The starting design was a helical minibinder of 63 residues, set against an antirestriction protein from Enterobacterales.

Target sequence: MSAITMRPVSVGTILFRLPDAYAREAIFLSWAGRLSDDYDGGLWAGRMLSNGGYYLVPVARHAYRVCVVGNGYDGVMTAEAFGITLSLFALGHIANITEMDSDISAYHTLRDYALEHSESGAILAAID

Starting binder sequence: SRERAIVNDFVGENAEEYYKAPTFEELAEVLDSWLDSKGITDPKLREAVKSILRERFEGMKSQ

Predicted structure:
């Protein structure tokens, strides 16, 4: 038994590991804008998970209002929870396009962490 | 750069086309329509954007 732990890293640390990193980054940024009118650019941070997962976090604000058109979710999340949420959408989108095992794994390892997160209720409701 | 930012926006908004286009020429048609929709008409800017996109696309497709 072990909880999944998180380590702050640079965005570059994560991108360095990815094939076609510029396109993948562009998809993450696109999802941030799709999910929140509060997102207006700014700095991003990286997070590495002890199970091999990762996510990216926009750090210009402490919290973001998240609106998901497909399921009607509308709520405010901390920047961390918003980062997990947008990264789940981005990784799911990437995995659907590429069908690469590494992209599928990235989605699932992040989803496992999301289930343990203190804002799991909001995150899971947004991605439903 | 402005050109890189435009390429990034295009790829983020058109991810399926970027990954699935069989040739750059087909992707470039999507790019041209998208640039028109954004009001980006300067030929030098459009050519710079297309050049960056080609390099990334061909890099992604190479074995």
């Amino acid at each position: 038994m072990s909880a999944i732990t998180m380590r702050p890293v640079s965005v570059g640390t994560i991108l360095f590991r990815l094939p076609d990193a510029y396109a993948r980054e562009a998809i993450f940024l696109s999802w941030a804008g799709r999910l929140s009118d509060d997102y207006d650019g700014g700095l991003w941070a990286g997070r590495m998970l002890s199970n091999g997962g990762y996510y990216l976090v926009p750090v210009a604000r402490h919290a973001y209002r998240v609106c998901v058109v497909g399921n009607g979710y509308d709520g405010v999340m901390t920047a961390e929870a918003f980062g997990i949420t947008l990264s789940l959408f981005a990784l799911g989108h990437i995995a659907n396009i590429t069908e690469m095992d590494s992209d599928i794994s990235a989605y699932h390892t992040l989803r496992d962490y999301a289930l343990e997160h203190s804002e799991s209720g909001a995150i899971l409701a947004a991605i439903d | 750069s402005r050109e890189r930012a435009i390429v990034n926006d295009f790829v983020g908004e058109n991810a399926e086309e970027y990954y699935k286009a069989p040739t750059f020429e087909e992707l470039a048609e999507v790019l041209d329509s998208w640039l028109d929709s954004k009001g980006i008409t300067d030929p030098k800017l459009r050519e710079a954007v297309k050049s960056i996109l080609r390099e990334r696309f061909e890099g992604m497709k190479s074995q």

The binder's first helix laid Val11 against target Ala23 and Ala26, while the backbone of Gly12 hydrogen-bonded to target Ser30 and Arg34. In its second helix, Ala15 met target Ile27, Tyr18 met Ala23, and Glu16, Tyr19 and Lys20 gathered around Ile97. Binder Tyr19 also reached target Thr98 and hydrogen-bonded to Asp20. From the fourth helix, Arg56 and Met60 rested on target Tyr22 and Asp20, respectively. All structures and outcomes here were computed, not measured, and real binding may differ. Mutations always refer to the binder.

## Variant 1: Asn8Val/Ser37Glu

Asn8 only grazed target Ala26, and Ser37, in the third helix, had no lasting target contact. The mutations improved the predicted grip, and this became the working design. Val8 lay against target Tyr22 and Ala26, its backbone hydrogen-bonding to Tyr22, which binder Val7 now touched too. Glu37 made no steady contact, so valine's nonpolar fit is the likelier, though untested, explanation.

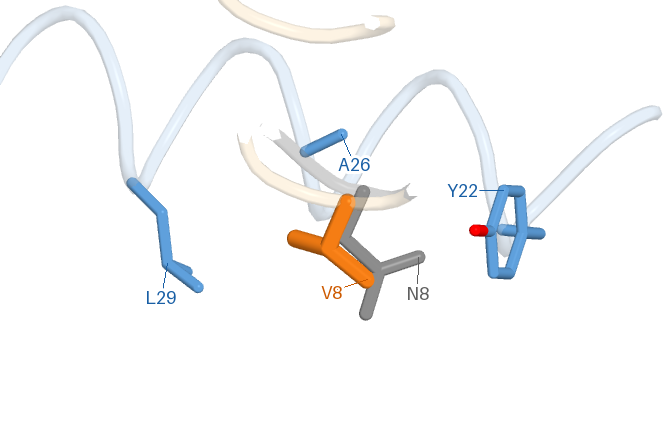
Asn8Val near target Tyr22, Ala26 and Leu29, with the old side chain gray, the new one orange and target residues blue. Each close-up shows one of several predicted models, with close polar atoms joined by dashes; the text goes by what most predictions agree on, which may be fewer bonds.

## Variant 2: Val8Trp/Gly12Gln/Met60Asn

Val8 touched target Tyr22 and Ala26, Gly12 bonded to Ser30 and Arg34, and Met60 met Asp20. Predicted affinity fell sharply, and no reliable pose emerged. Enlarging positions 8 and 12 may have crowded the target helix.

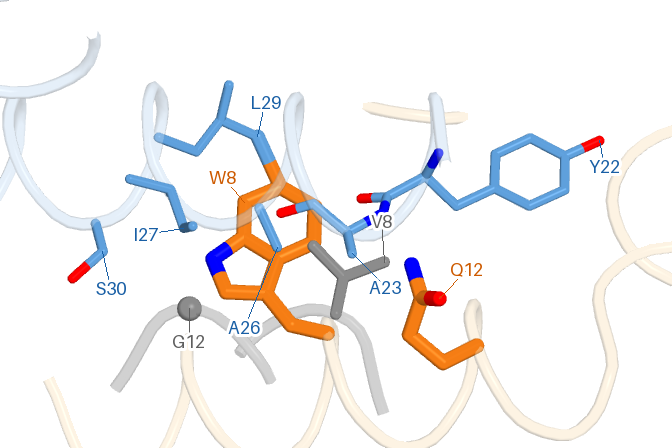
Val8Trp and Gly12Gln near target Tyr22, Ala26 and Ser30.

## Variant 3: Tyr19Glu

In the working design, Tyr19 lay against target Ala23, Ile97 and Thr98. The glutamate's predicted affinity trailed far behind, with the binder's placement uncertain. This lone mutation probably removed a useful ring and put a charge against a largely nonpolar patch.

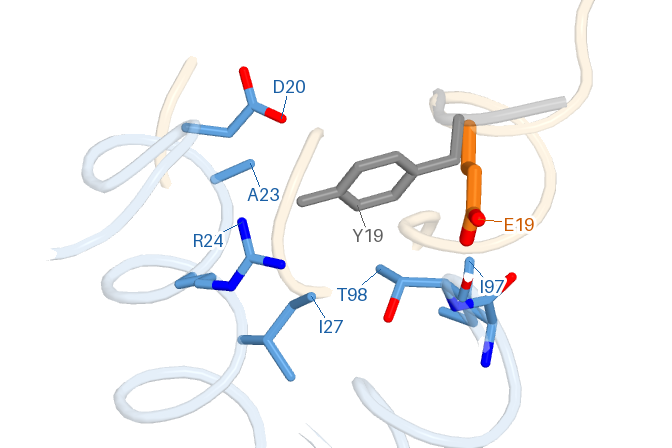
Tyr19Glu overlaid on the earlier pose, near target Ala23, Ile97 and Thr98.

## Variant 4: Arg4Val/Gly12Phe

Arg4 brushed target Tyr22, and Gly12 held its backbone bonds to Ser30 and Arg34. The computed verdict was strongly unfavorable, with no trustworthy pose. Glycine lets helices approach closely, and a phenyl ring may not have fitted between them.

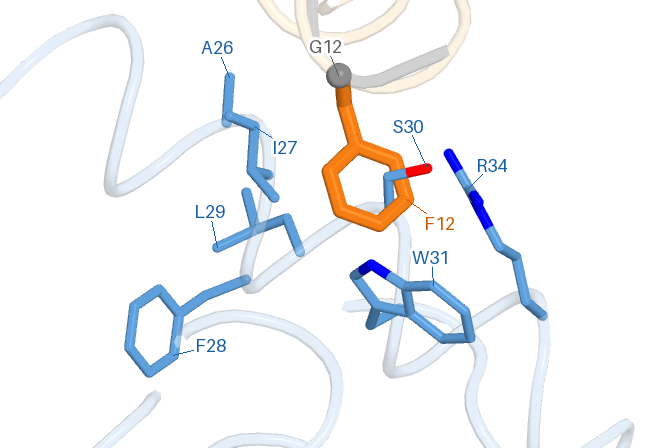
Gly12Phe overlaid on the earlier pose, near target Ala26, Ile27 and Ser30.

## Variant 5: Arg4Gln/Glu13Pro

Arg4 skimmed target Tyr22, as Glu13 did Ser30 and Arg34. The modelled complex was much weaker and its arrangement unresolved. Such light contacts explain little, but proline may have distorted the backbone beside binder Gly12.

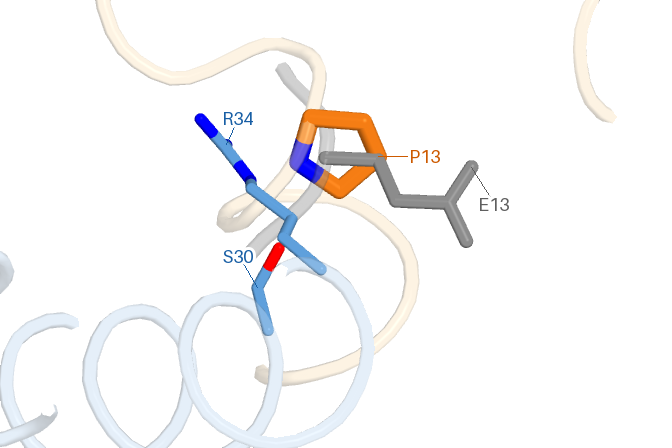
Glu13Pro overlaid on the earlier pose, near target Ser30 and Arg34.

## Variant 6: Asp9Glu/Tyr19Phe/Val49Ile

Of these residues, only Tyr19 steadily touched the target, at Ala23, Ile97 and Thr98. The variant came out ahead in predicted affinity and became the working design. Phe19 kept Ala23 and Ile97, while Glu9 and Ile49 made no lasting contact. Shedding the hydroxyl may have suited the nonpolar patch, though the other mutations could have helped the fold.

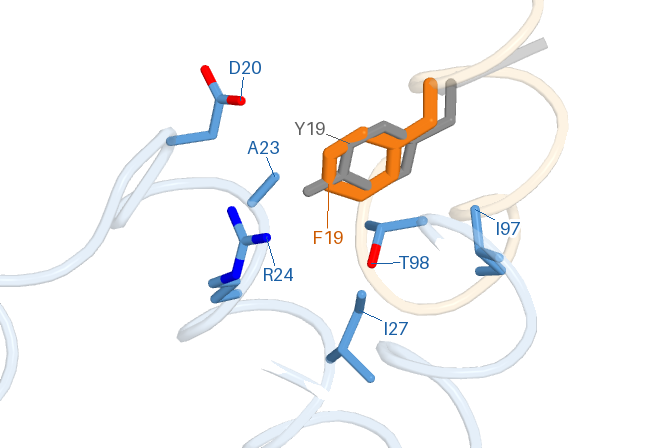
Tyr19Phe near target Ala23, Ile97 and Thr98.

## Variant 7: Arg4Lys/Glu16Leu/Phe19Arg

Arg4 grazed target Tyr22, Glu16 rested on Ile97, and Phe19 spanned Ala23 and Ile97. The mutations greatly loosened the predicted grip, leaving no dependable pose. A charge replacing the ring at 19 was again a plausible cause.

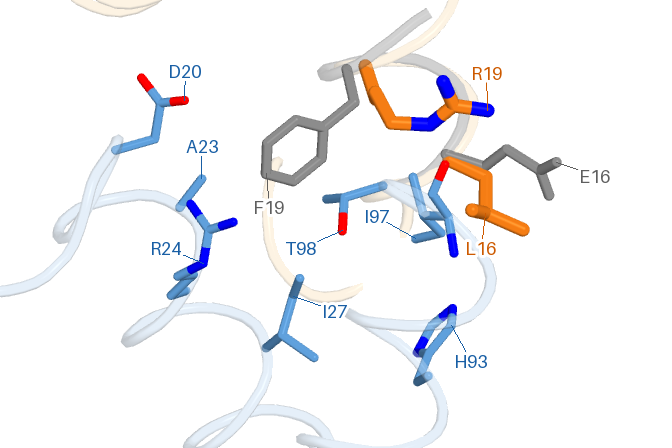
Phe19Arg and Glu16Leu overlaid on the earlier pose, near target Ala23, His93 and Ile97.

## Variant 8: Arg4Glu/Gly12Leu/Arg56His

Arg4 lightly and Arg56 more fully touched target Tyr22, while Gly12 bonded to Ser30 and Arg34. Expected affinity dropped steeply, and the binder could not be placed with confidence. Crowding at 12 may have contributed, as may the changes around Tyr22.

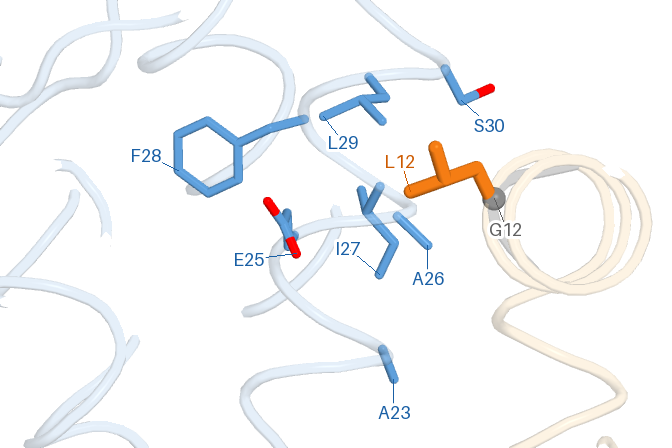
Gly12Leu overlaid on the earlier pose, near target Ala26, Ile27 and Ser30.

## Variant 9: Val11Gly/Lys20Arg

Val11 covered target Ala23 and Ala26, and Lys20 now only brushed Ile97. Predicted affinity fell far short of the working design's, without a settled pose. Glycine likely removed nonpolar contact and destabilized the helix, whereas arginine was a conservative swap.

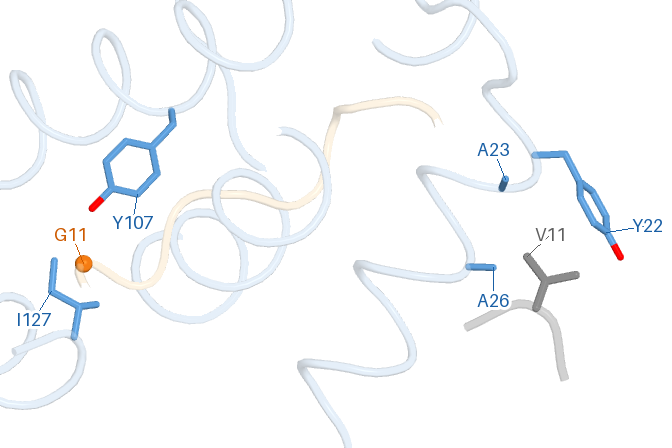
Val11Gly overlaid on the earlier pose, near target Tyr22, Ala23 and Ala26.

## Variant 10: Val7Phe/Ala15Ile/Phe19Glu

Val7 met target Tyr22, Ala15 met Ile27, and Phe19 met Ala23 and Ile97. The prediction was heavily unfavorable and gave no clear pose. Glutamate at 19 had already been damaging alone, so little could be inferred about the other mutations.

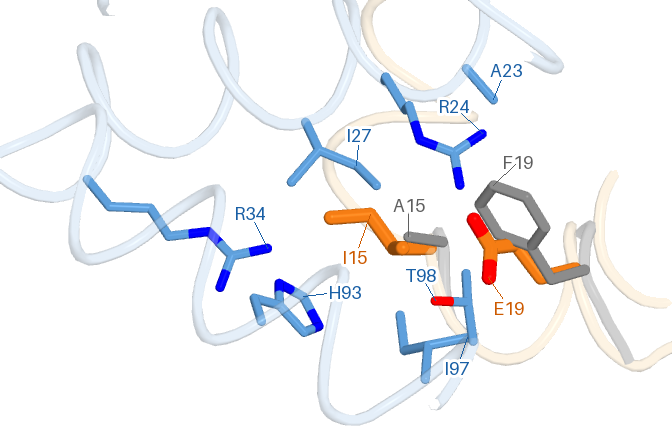
Phe19Glu and Ala15Ile overlaid on the earlier pose, near target Ala23, Ile27 and Ile97.

## Variant 11: Glu13Leu/Tyr18Met

Glu13 lay just within reach of target Ser30 and Arg34, and Tyr18 leaned on Ala23. The complex was predicted to be far weaker, its geometry uncertain. Losing either the ring or an acid near Arg34 could have mattered.

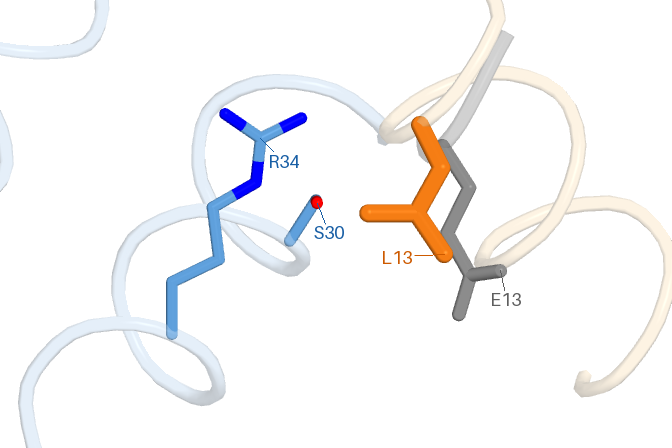
Glu13Leu near target Ser30 and Arg34.

## Variant 12: Val8Ser/Glu16Ser/Tyr18Gln

Val8 contacted target Tyr22 and Ala26, Glu16 contacted Ile97, and Tyr18 contacted Ala23. The variant came out far behind in computed affinity, with no credible pose. These smaller, polar replacements probably stripped away too much nonpolar surface.

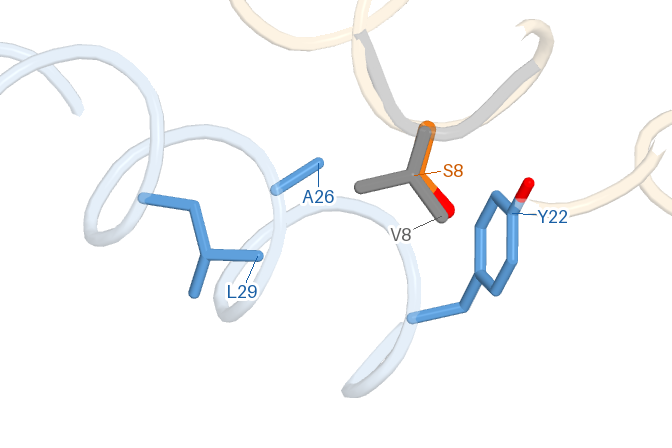
Val8Ser overlaid on the earlier pose, near target Tyr22, Ala26 and Leu29.

## Variant 13: Arg4Lys

Arg4 made only glancing contact with target Tyr22. Lysine left the predicted grip about the same and was not carried forward. It grazed Tyr22 similarly, while binder Lys20 settled onto target Ile97. This edge position seemed to accept either long, positive side chain, which shifts suspicion in variant 7 to the other mutations.

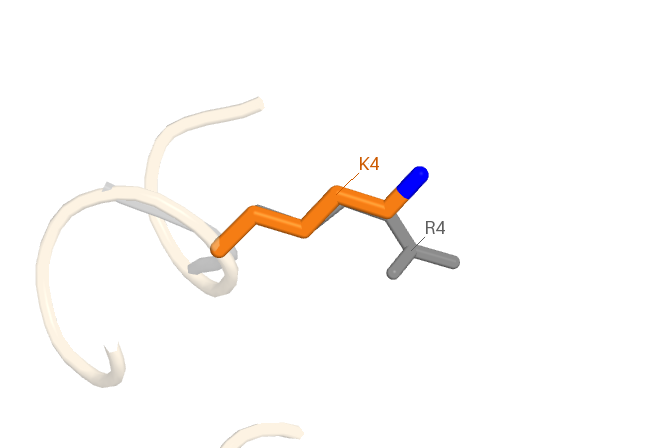
Arg4Lys, with no target residue close enough to be drawn.

## Variant 14: Glu13Gln/Ala15Arg/Glu16Asp

Glu13 skimmed target Ser30 and Arg34, Ala15 faced Ile27, and Glu16 lay on Ile97. Predicted affinity went down sharply, and no convincing pose remained. A long, charged arginine may have fitted poorly where alanine had met Ile27.

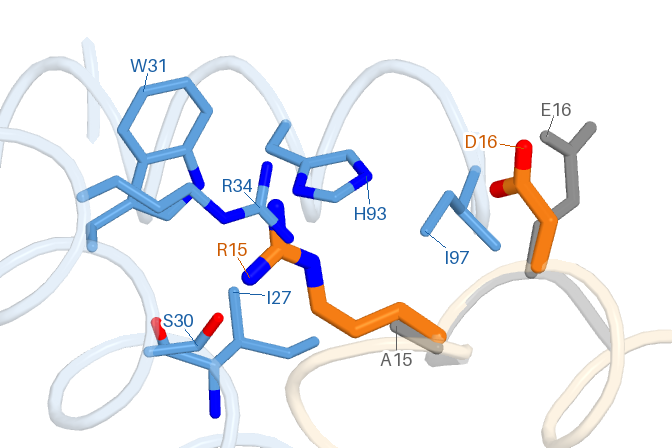
Ala15Arg and Glu16Asp overlaid on the earlier pose, near target Ile27, Arg34 and Ile97.

## Variant 15: Val8Leu/Ala15Ile/Phe19Leu

Val8 sat against target Tyr22 and Ala26, Ala15 against Ile27, and Phe19 against Ala23 and Ile97. Modelled affinity lagged far behind the working design's, and the pose was unreliable. All the replacements were nonpolar, suggesting that shape mattered as well as hydrophobicity.

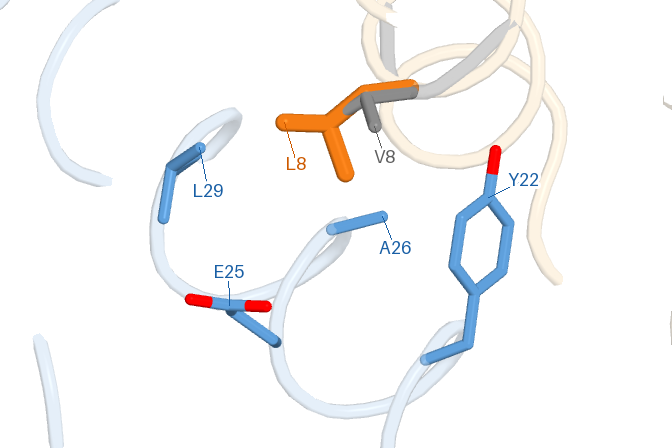
Val8Leu overlaid on the earlier pose, near target Tyr22, Ala26 and Leu29.

## Variant 16: Arg56Trp

Arg56 rested on target Tyr22. The predicted verdict on tryptophan was strongly favorable, making this the working design. Trp56 covered both Tyr22 and Ala23, and binder Arg4 closed onto Tyr22 as Val7 and Val8 lost their contacts with it. The broad indole ring probably buried this nonpolar surface better than arginine had.

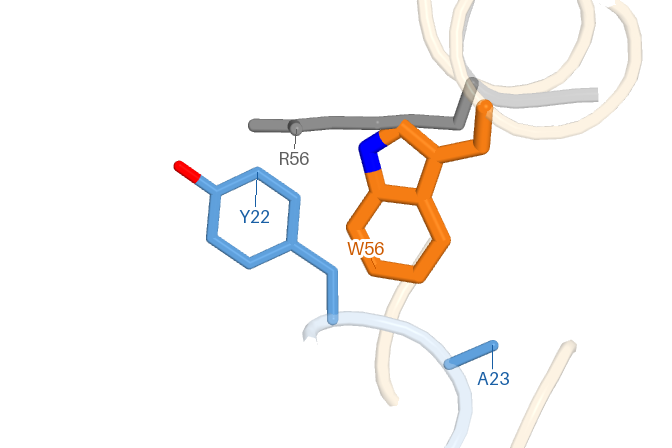
Arg56Trp near target Tyr22 and Ala23.

## Variant 17: Ala15Pro/Trp56Leu

Ala15 touched target Ile27, and Trp56 spanned Tyr22 and Ala23. The predicted complex was much weaker. Leu56 kept only Tyr22, while Pro15 reached Ile27 and Ile97. Binder Val8 regained target Tyr22, Arg4 made a backbone hydrogen bond with it, and Glu16 hydrogen-bonded to His93. These gains apparently could not offset the lost indole, helix strain from proline, or both.

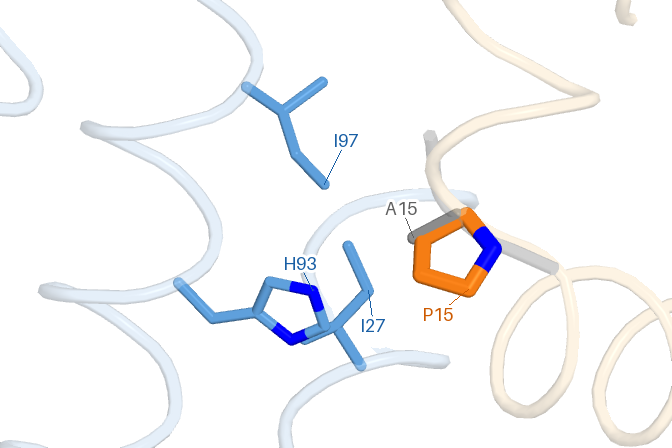
Ala15Pro near target Ile27, His93 and Ile97.

## Variant 18: Gly12Ser/Glu16Thr

Gly12 bonded to target Ser30 and Arg34, and Glu16 lay along Ile97. The variant finished far behind in predicted affinity. Ser12 kept only the Arg34 bond, Thr16 scarcely reached Ile97, and binder Arg4 left target Tyr22. Binder Phe19 gained target Asp20 and Ile27, and Lys20 bonded to the Ile97 backbone. Even serine may have been too large at 12, though the shorter side chain at 16 could share the blame.

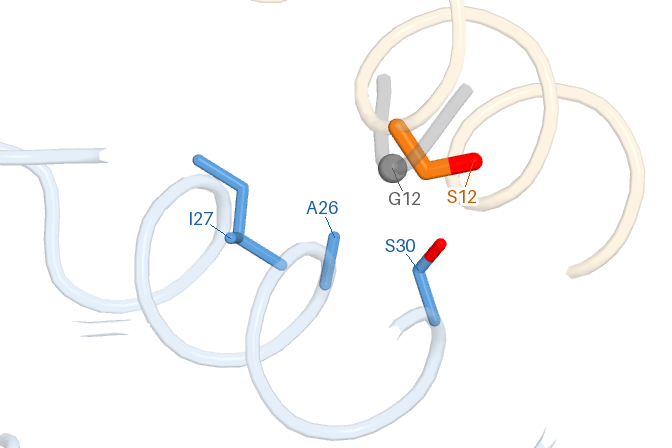
Gly12Ser near target Ala26, Ile27 and Ser30.

## The final design

Variant 16 was the best overall, carrying Asn8Val/Asp9Glu/Tyr19Phe/Ser37Glu/Val49Ile/Arg56Trp. Its predicted binding was far better than the start's, with a confidently modelled interface in which binder Phe19 also touched target Thr98 and Gln63 hydrogen-bonded to Asp20.

Final binder sequence: SRERAIVVEFVGENAEEYFKAPTFEELAEVLDSWLDEKGITDPKLREAIKSILREWFEGMKSQ

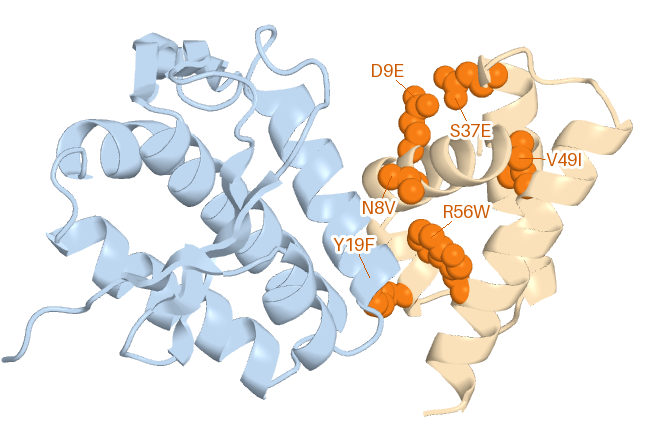
The final complex, with the target pale blue, the binder pale orange and side chains that differ from the start as orange spheres.

## What the target wants

The predictions favor close, nonpolar cover of the target helix from Tyr22 to Ile27, extending to Ile97 and Thr98. The clearest preferences, each supported by a single mutation, are tryptophan at binder position 56, over target Tyr22 and Ala23, and a ring rather than glutamate at 19, between Ala23 and Ile97.

Less certainly, since these positions changed only alongside others, they favor valines at binder 8 and 11 against target Ala26, glycine at 12 for backbone bonds to Ser30 and Arg34, alanine at 15 against Ile27, glutamate's reach at 16 toward Ile97, and tyrosine at 18 against Ala23. Lysine could stand in for arginine at 4, at least before Trp56 arrived.

The predictions argue against any side chain at 12, added bulk at 8 or 15, charge at 19, prolines in the contacting helices, and trimming the nonpolar residues that cover the target's alanines.